Interviewer: The target is a DUF1320 domain-containing protein.

Target sequence: MNIHYITLLNLSERPGLVELSQLVAQDGEMPVDANLLEVIINGGDVSSWLPDDVINANRAISRINESIADAEAEINGFLRQRGHRLPLVKVPRLLADWARIIVRYKLHRNRVSDEKSDPIVRDYKQVLGFLKLVADGKYSLGIDDALSVAGGVPQQTGPVRIFDMNTLRDFGR

Starting minibinder: SRKKYLVDATAEKYKKDGNDYFTNINIYYNKDGGTYYIYETTYEKDPDTGKYKLVSVKVEKKKAN

Predicted starting complex, target first:
């Protein structure tokens, strides 16, 4: 079973279908109708729409799905580096928020011309910063108890416990 | 309110017998019945007008379990 951090339905709610319809229009194509995207996403009847409009909308949805897959693969790379067993049993809400930001960045990348001042680029870079902290074990997602034993970080309670370096040294056999 | 949701979509343009085609596969999940609906829709380009028309719809229904 595939576990997703973010779905097309989630994106249709935020940032919303108007933004999505604008992001997926390619050079030389008609704009994608946001109402048609909504019909398709919800499994509604498209028979009253022009075939060319339905084709455009489905191509746009395919591009969004590719961006979702790319974003999730990027996140999974950091989680694997930390030693998380994938797929996750429970997806923290924070990962859904980070996946949303990454997908927005990937969908905007052909439009961003001034990366230093663009909030979408800034948010993406901030998420990458947090993902690096997760990978280094410096930021917890609240799922650290599910880490693989072989890849896990020893847990310390109190001032100096669990793997005491002096105890290992005193083991003289 | 949201009983059926798109969970996967693919789209492909191709040529067959000299004609241009577009096929997409949309997969929906219905929570109420635990059911997947797989829609395969194909359009053929009219060479005179350059516009596509629907030529095939195939629907498959599968239980999730």
């Amino acid at each position: 079973m595939n576990i997703h951090y973010i779905t097309l339905l989630n994106l249709s709610e935020r940032p919303g279908l108007v933004e999505l319809s604008q992001l997926v229009a390619q050079d030389g194509e008609m704009p994608v109708d946001a109402n048609l995207l909504e019909v398709i996403i919800n499994g509604g009847d498209v028979s009253s729409w022009l075939p060319d409009d339905v084709i455009n909308a489905n191509r746009a949805i395919s591009r969004i799905n590719e961006s979702i897959a790319d974003a999730e693969a990027e996140i999974n790379g950091f989680l694997r580096q930390r030693g998380h067993r994938l797929p996750l049993v429970k997806v923290p809400r924070l990962l859904a928020d980070w996946a949303r930001i990454i997908v927005r960045y990937k969908l905007h990348r052909n439009r961003v011309s001034d990366e230093k001042s663009d909030p979408i680029v800034r948010d993406y870079k901030q998420v990458l910063g947090f993902l690096k902290l997760v990978a280094d074990g410096k930021y917890s997602l609240g799922i650290d108890d599910a880490l693989s034993v072989a890849g896990g970080v020893p847990q310390q309670t109190g001032p100096v416990r669990i793997f005491d370096m002096n105890t290992l040294r005193d083991f003289g056999r | 309110s949201r009983k059926k949701y798109l969970v996967d979509a693919t789209a492909e343009k191709y040529k067959k017998d000299g004609n241009d085609y577009f096929t997409n596969i949309n997969i929906y999940y219905n929570k109420d019945g635990g059911t997947y609906y797989i829609y395969e829709t194909t359009y053929e380009k009219d060479p005179d007008t350059g516009k596509y028309k629907l030529v095939s719809v195939k629907v498959e229904k599968k239980k999730a379990n």

Designer: Every structure and binding effect here is computed, not measured.

Interviewer: The first mutant is K13Q/Y28M. Binder K13 lies against target R59, while binder Y28 hydrogen-bonds to the target's I40 backbone and rests on G43. Would that be expected to raise or lower binding?

Designer: Lower it sharply, most likely; no reliable complex is predicted. Glutamine removes a charge repulsion, so I suspect methionine, which lacks tyrosine's hydroxyl.

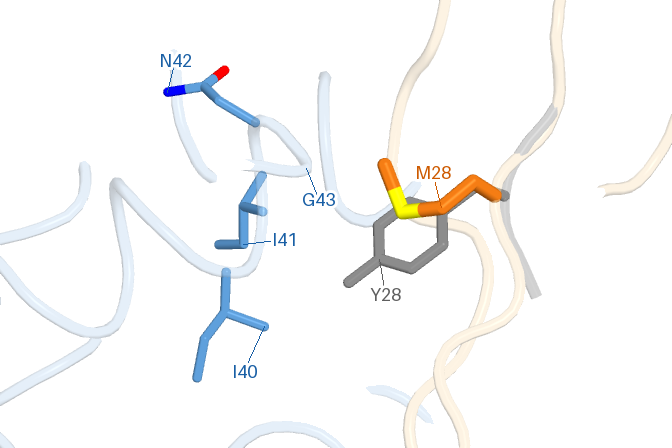
Y28M beside target I40 and G43, with the old side chain gray, the new one orange and target residues blue. In every panel, a dashed line is a polar contact in that particular model; the description keeps to bonds found in a majority of the models.

Interviewer: In K4R/A9P, K4 sits on target G43, and A9's backbone hydrogen-bonds to target N65. Worse or better?

Designer: Much worse, by prediction, with no dependable placement. Proline has no backbone NH and may distort the binder's first strand.

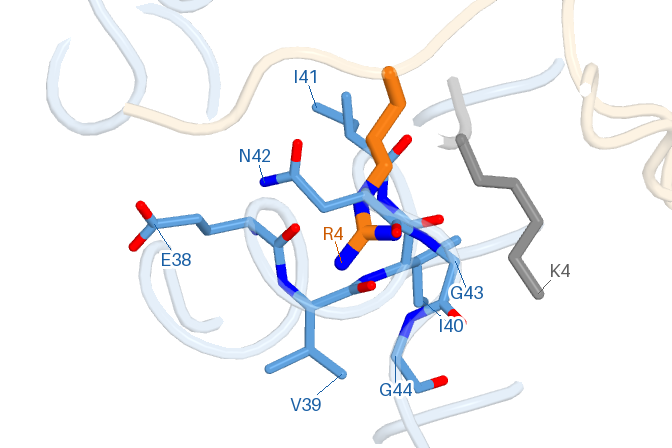
K4R near target N42 and G43.

Interviewer: Y28R/Y52F replaces the tyrosine at target I40 and another that rests on target I55 and bonds through its backbone to D52. Gain, loss or wash?

Designer: A large predicted loss, without a convincing pose. Phenylalanine keeps the ring and backbone, making flexible, charged arginine the likelier cause.

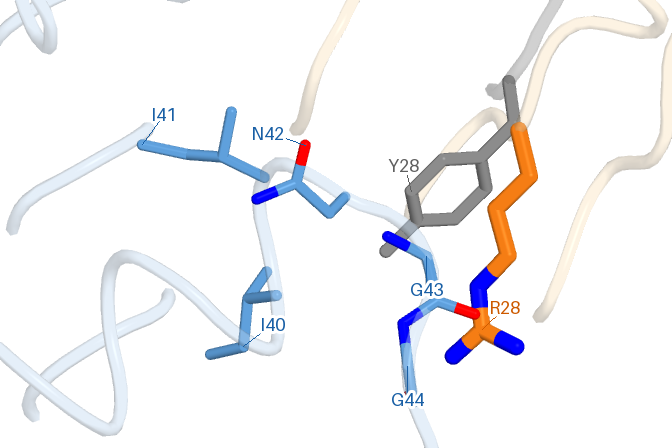
Y28R near target I40 and G43.

Interviewer: Would A9W/T10R be predicted to raise or lower binding? A9 bonds to target N65, and T10 grazes target S62.

Designer: Lower it greatly, most likely, as the modelled docking becomes uncertain. Two bulky side chains may crowd this target helix.

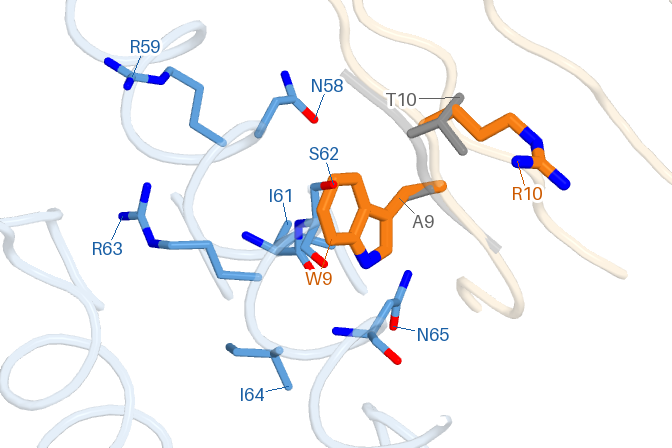
A9W/T10R near target S62 and N65.

Interviewer: Y43L/Y52H changes two tyrosines lying on target I55, with Y43 also covering P51. Worse or better?

Designer: Far worse, with no trustworthy complex predicted. Smaller side chains probably cover that hydrophobic patch poorly.

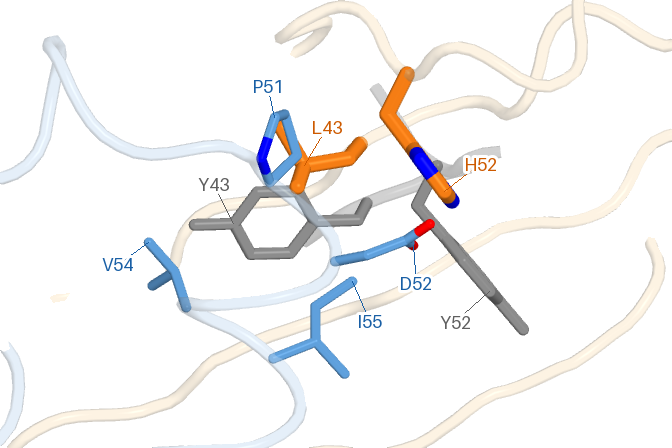
Y43L/Y52H near target P51, D52 and I55.

Interviewer: Now K4N/F22H. K4 meets target G43, and F22 nestles against target I55, N58 and R59. Gain, loss or wash?

Designer: A heavy computed loss, and no settled pose. Histidine may be too polar for that spot, though asparagine could contribute.

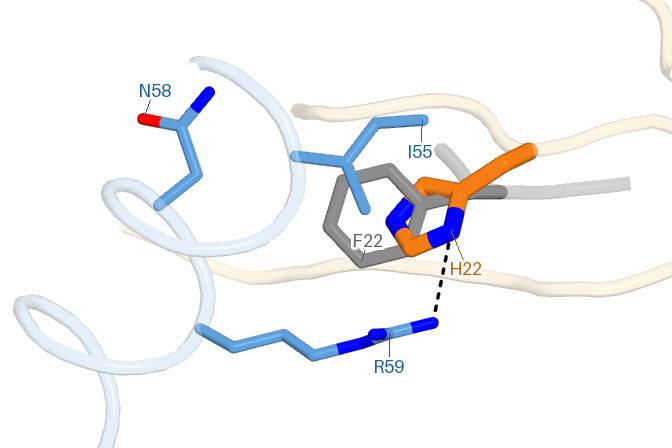
F22H near target I55, N58 and R59.

Interviewer: Y5R/F22Y changes that phenylalanine again, plus Y5, which leans on target L9. Is binding expected to rise or fall?

Designer: Fall steeply, by prediction, with no credible placement. Arginine may suit leucine poorly, or the added hydroxyl may not fit.

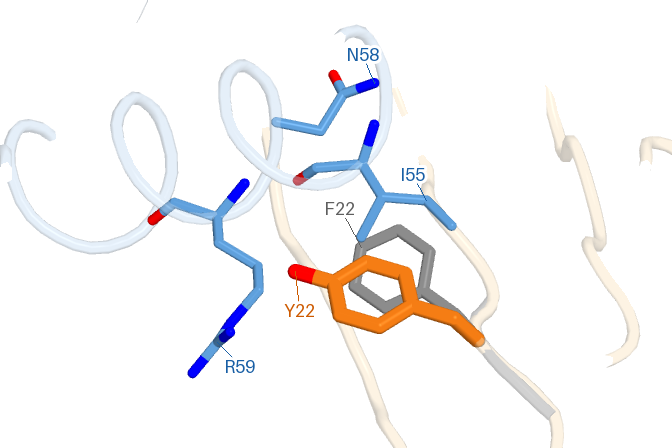
F22Y near target I55, N58 and R59.

Interviewer: In T10D/K51R, T10 only brushes target S62, and K51 only brushes target D52. Worse or better?

Designer: Better, most likely, so this becomes the current lead. The modelled pose shifts: D10 meets target M165 and forms a salt bridge with R169, while R51 forms one with target D52. Binder I25 and K62 also reach target L168 and F163, respectively. Pairing opposite charges plausibly helps, but neither change gets sole credit.

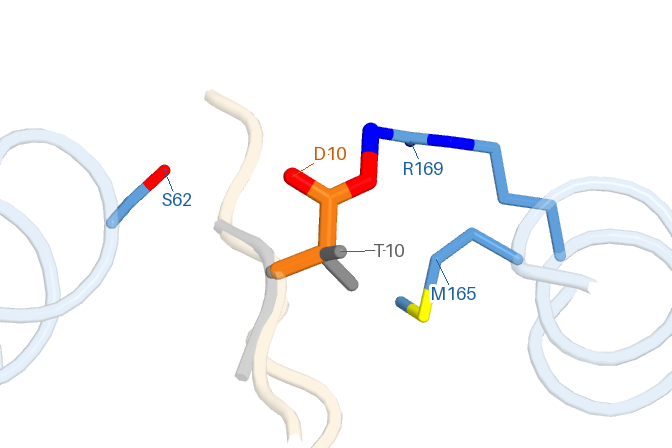
T10D with target S62, M165 and R169.

Interviewer: On that lead, consider K13R/N24E. K13 is beside target R59, and N24 hydrogen-bonds to target N58. Gain, loss or wash?

Designer: A large predicted loss, with no reliable pose. Arginine keeps the repulsion, and glutamate may be too long beside target N58.

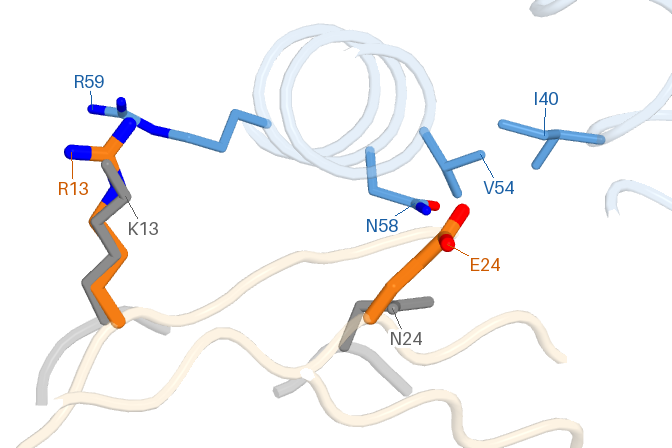
K13R/N24E near target N58 and R59.

Interviewer: Y43Q/R51P alters the ring over target P51 and I55, and the salt bridge to target D52. Would it be expected to raise or lower binding?

Designer: Lower it considerably, most likely; the modelled binder finds no clear position. Glutamine gives up hydrophobic surface, while proline cannot pair charges and may disrupt the fourth strand.

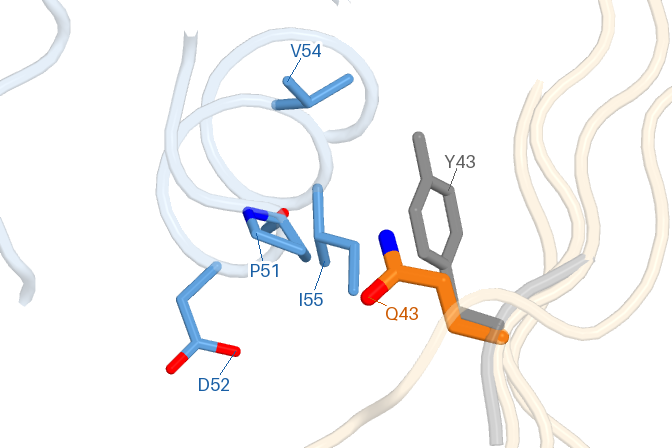
Y43Q near target P51 and I55.

Interviewer: K13D/N24S returns to the residues facing target R59 and N58. Worse or better?

Designer: Better, by prediction, and both changes carry forward. D13 forms a salt bridge with target R59, and S24 still touches N58, without the hydrogen bond. Turning repulsion into attraction is the likely reason, though serine may contribute.

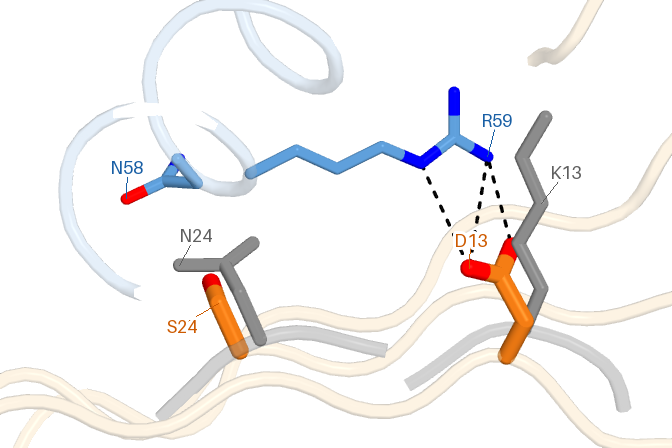
K13D/N24S with target N58 and R59.

Interviewer: Next is D10Y/S24L. D10 contacts target M165 and R169, and S24 sits against target N58. Gain, loss or wash?

Designer: A large computed loss. The pose moves, Y10 merely skims target S62, and binder D8 loses its contacts with target M165 and R161, including a salt bridge. L24 still touches target N58, so the lost charge pairs seem the likelier explanation.

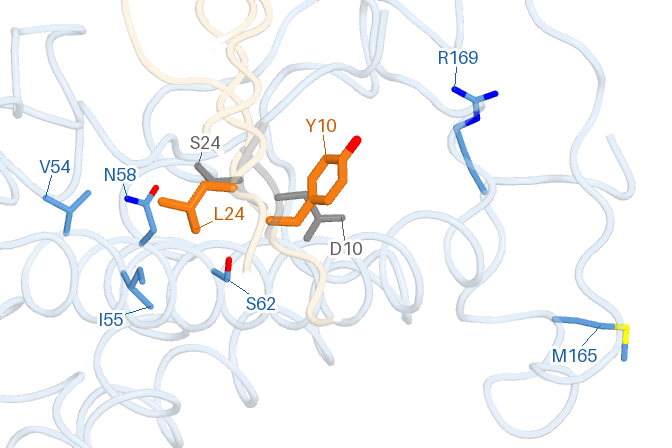
D10Y/S24L with target N58, S62, M165 and R169.

Interviewer: Is Y28F/Y52L predicted to raise or lower binding? Y28 bonds to target I40 and touches N42 and G43; Y52 meets target D52 and I55.

Designer: Lower it sharply, most likely, with no dependable complex computed. Phenylalanine lacks the bonding hydroxyl and leucine lacks the ring; either could matter.

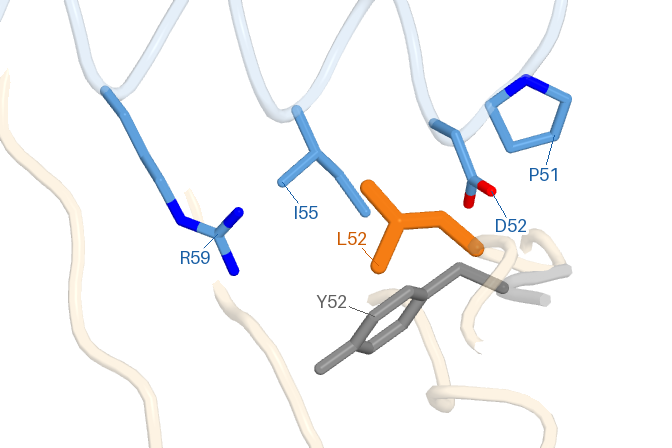
Y52L near target D52 and I55.

Interviewer: In K4R/A9I, K4 lightly touches target I41, N42 and G43, and A9 has its backbone bond to target N65. Worse or better?

Designer: Better, by prediction, giving a new lead. R4 hydrogen-bonds to the target's G43 backbone, and I9 fits against target N58, I61, S62 and N65. Binder D8 trades target R161 for a hydrogen bond to N65, and binder L6 trades target I61 for L8. Isoleucine suits strands and probably fills space that alanine leaves empty. This also points to proline as the problem in K4R/A9P.

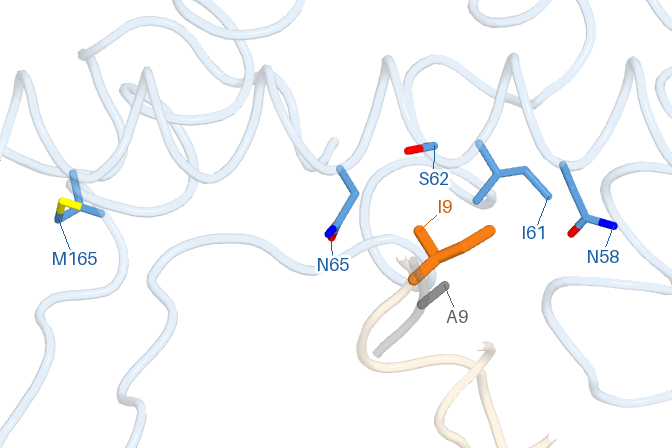
A9I with target N58, I61, S62 and N65.

Interviewer: R4S/F22W changes the arginine bonded to target G43 and the ring on target I55, N58 and R59. Gain, loss or wash?

Designer: A predicted loss, though the binder still docks. S4 makes no hydrogen bond, W22 misses target R59, and binder S24 leaves target N58. Serine seems too short, and tryptophan perhaps too large.

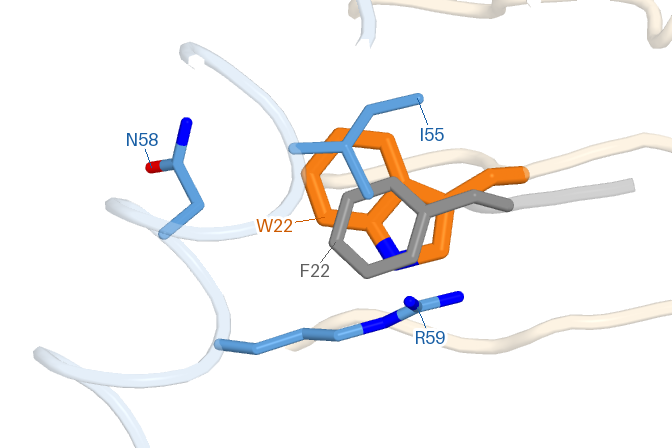
F22W with target I55, N58 and R59.

Interviewer: Take R2A/Y28P. R2, in a loop, touches target L9, pairs with E13 and hydrogen-bonds to N42. Y28 bonds to target I40. Would predicted binding rise or fall?

Designer: Fall greatly, most likely, with no convincing pose. Neither replacement can make those polar contacts, and proline may disturb the second strand.

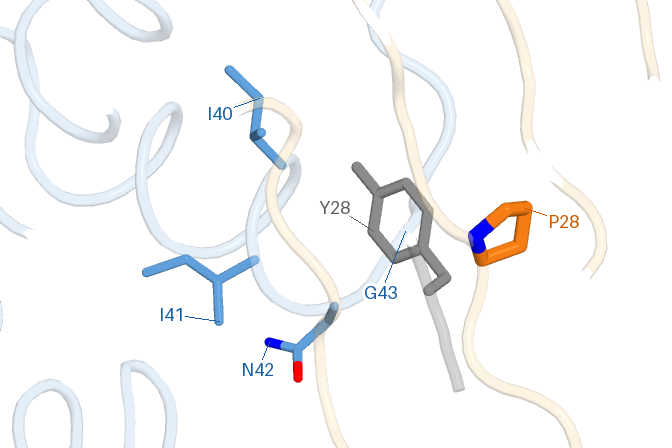
Y28P near target I40 and G43.

Interviewer: Which design is best overall?

Designer: The one carrying K4R/A9I/T10D/K13D/N24S/K51R. It is predicted to bind far better than the start, with a confidently modelled interface.

Final sequence: SRKRYLVDIDAEDYKKDGNDYFTSINIYYNKDGGTYYIYETTYEKDPDTGRYKLVSVKVEKKKAN

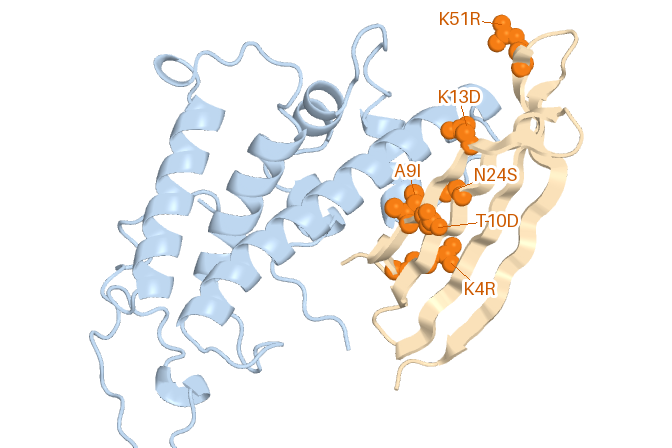
The final complex, with the target pale blue, the binder pale orange and changed side chains as orange spheres.

Interviewer: What does this target want from a binder?

Designer: The predictions favor binder strands laid across the target's helices. Aromatic F22, Y43 and Y52 surround target I55, while Y5, L6 and I9 add hydrophobic contact with target L9, I41 and I61, respectively. Binder L6, Y28 and R4 hydrogen-bond to the target backbone at I41, I40 and G43, and binder N26 and D8 bond to target N58 and N65.

They also favor opposite charges: binder D13 at target R59, and binder R2 at target E13. D10 and R51 arrive with a predicted gain, but their salt bridges are not evident in the final interface.

They disfavor proline in the strands, positive charge facing target R59, long side chains at binder position 24, and replacing those aromatics or Y28. Every mutant pairs two changes, so these preferences remain inferences.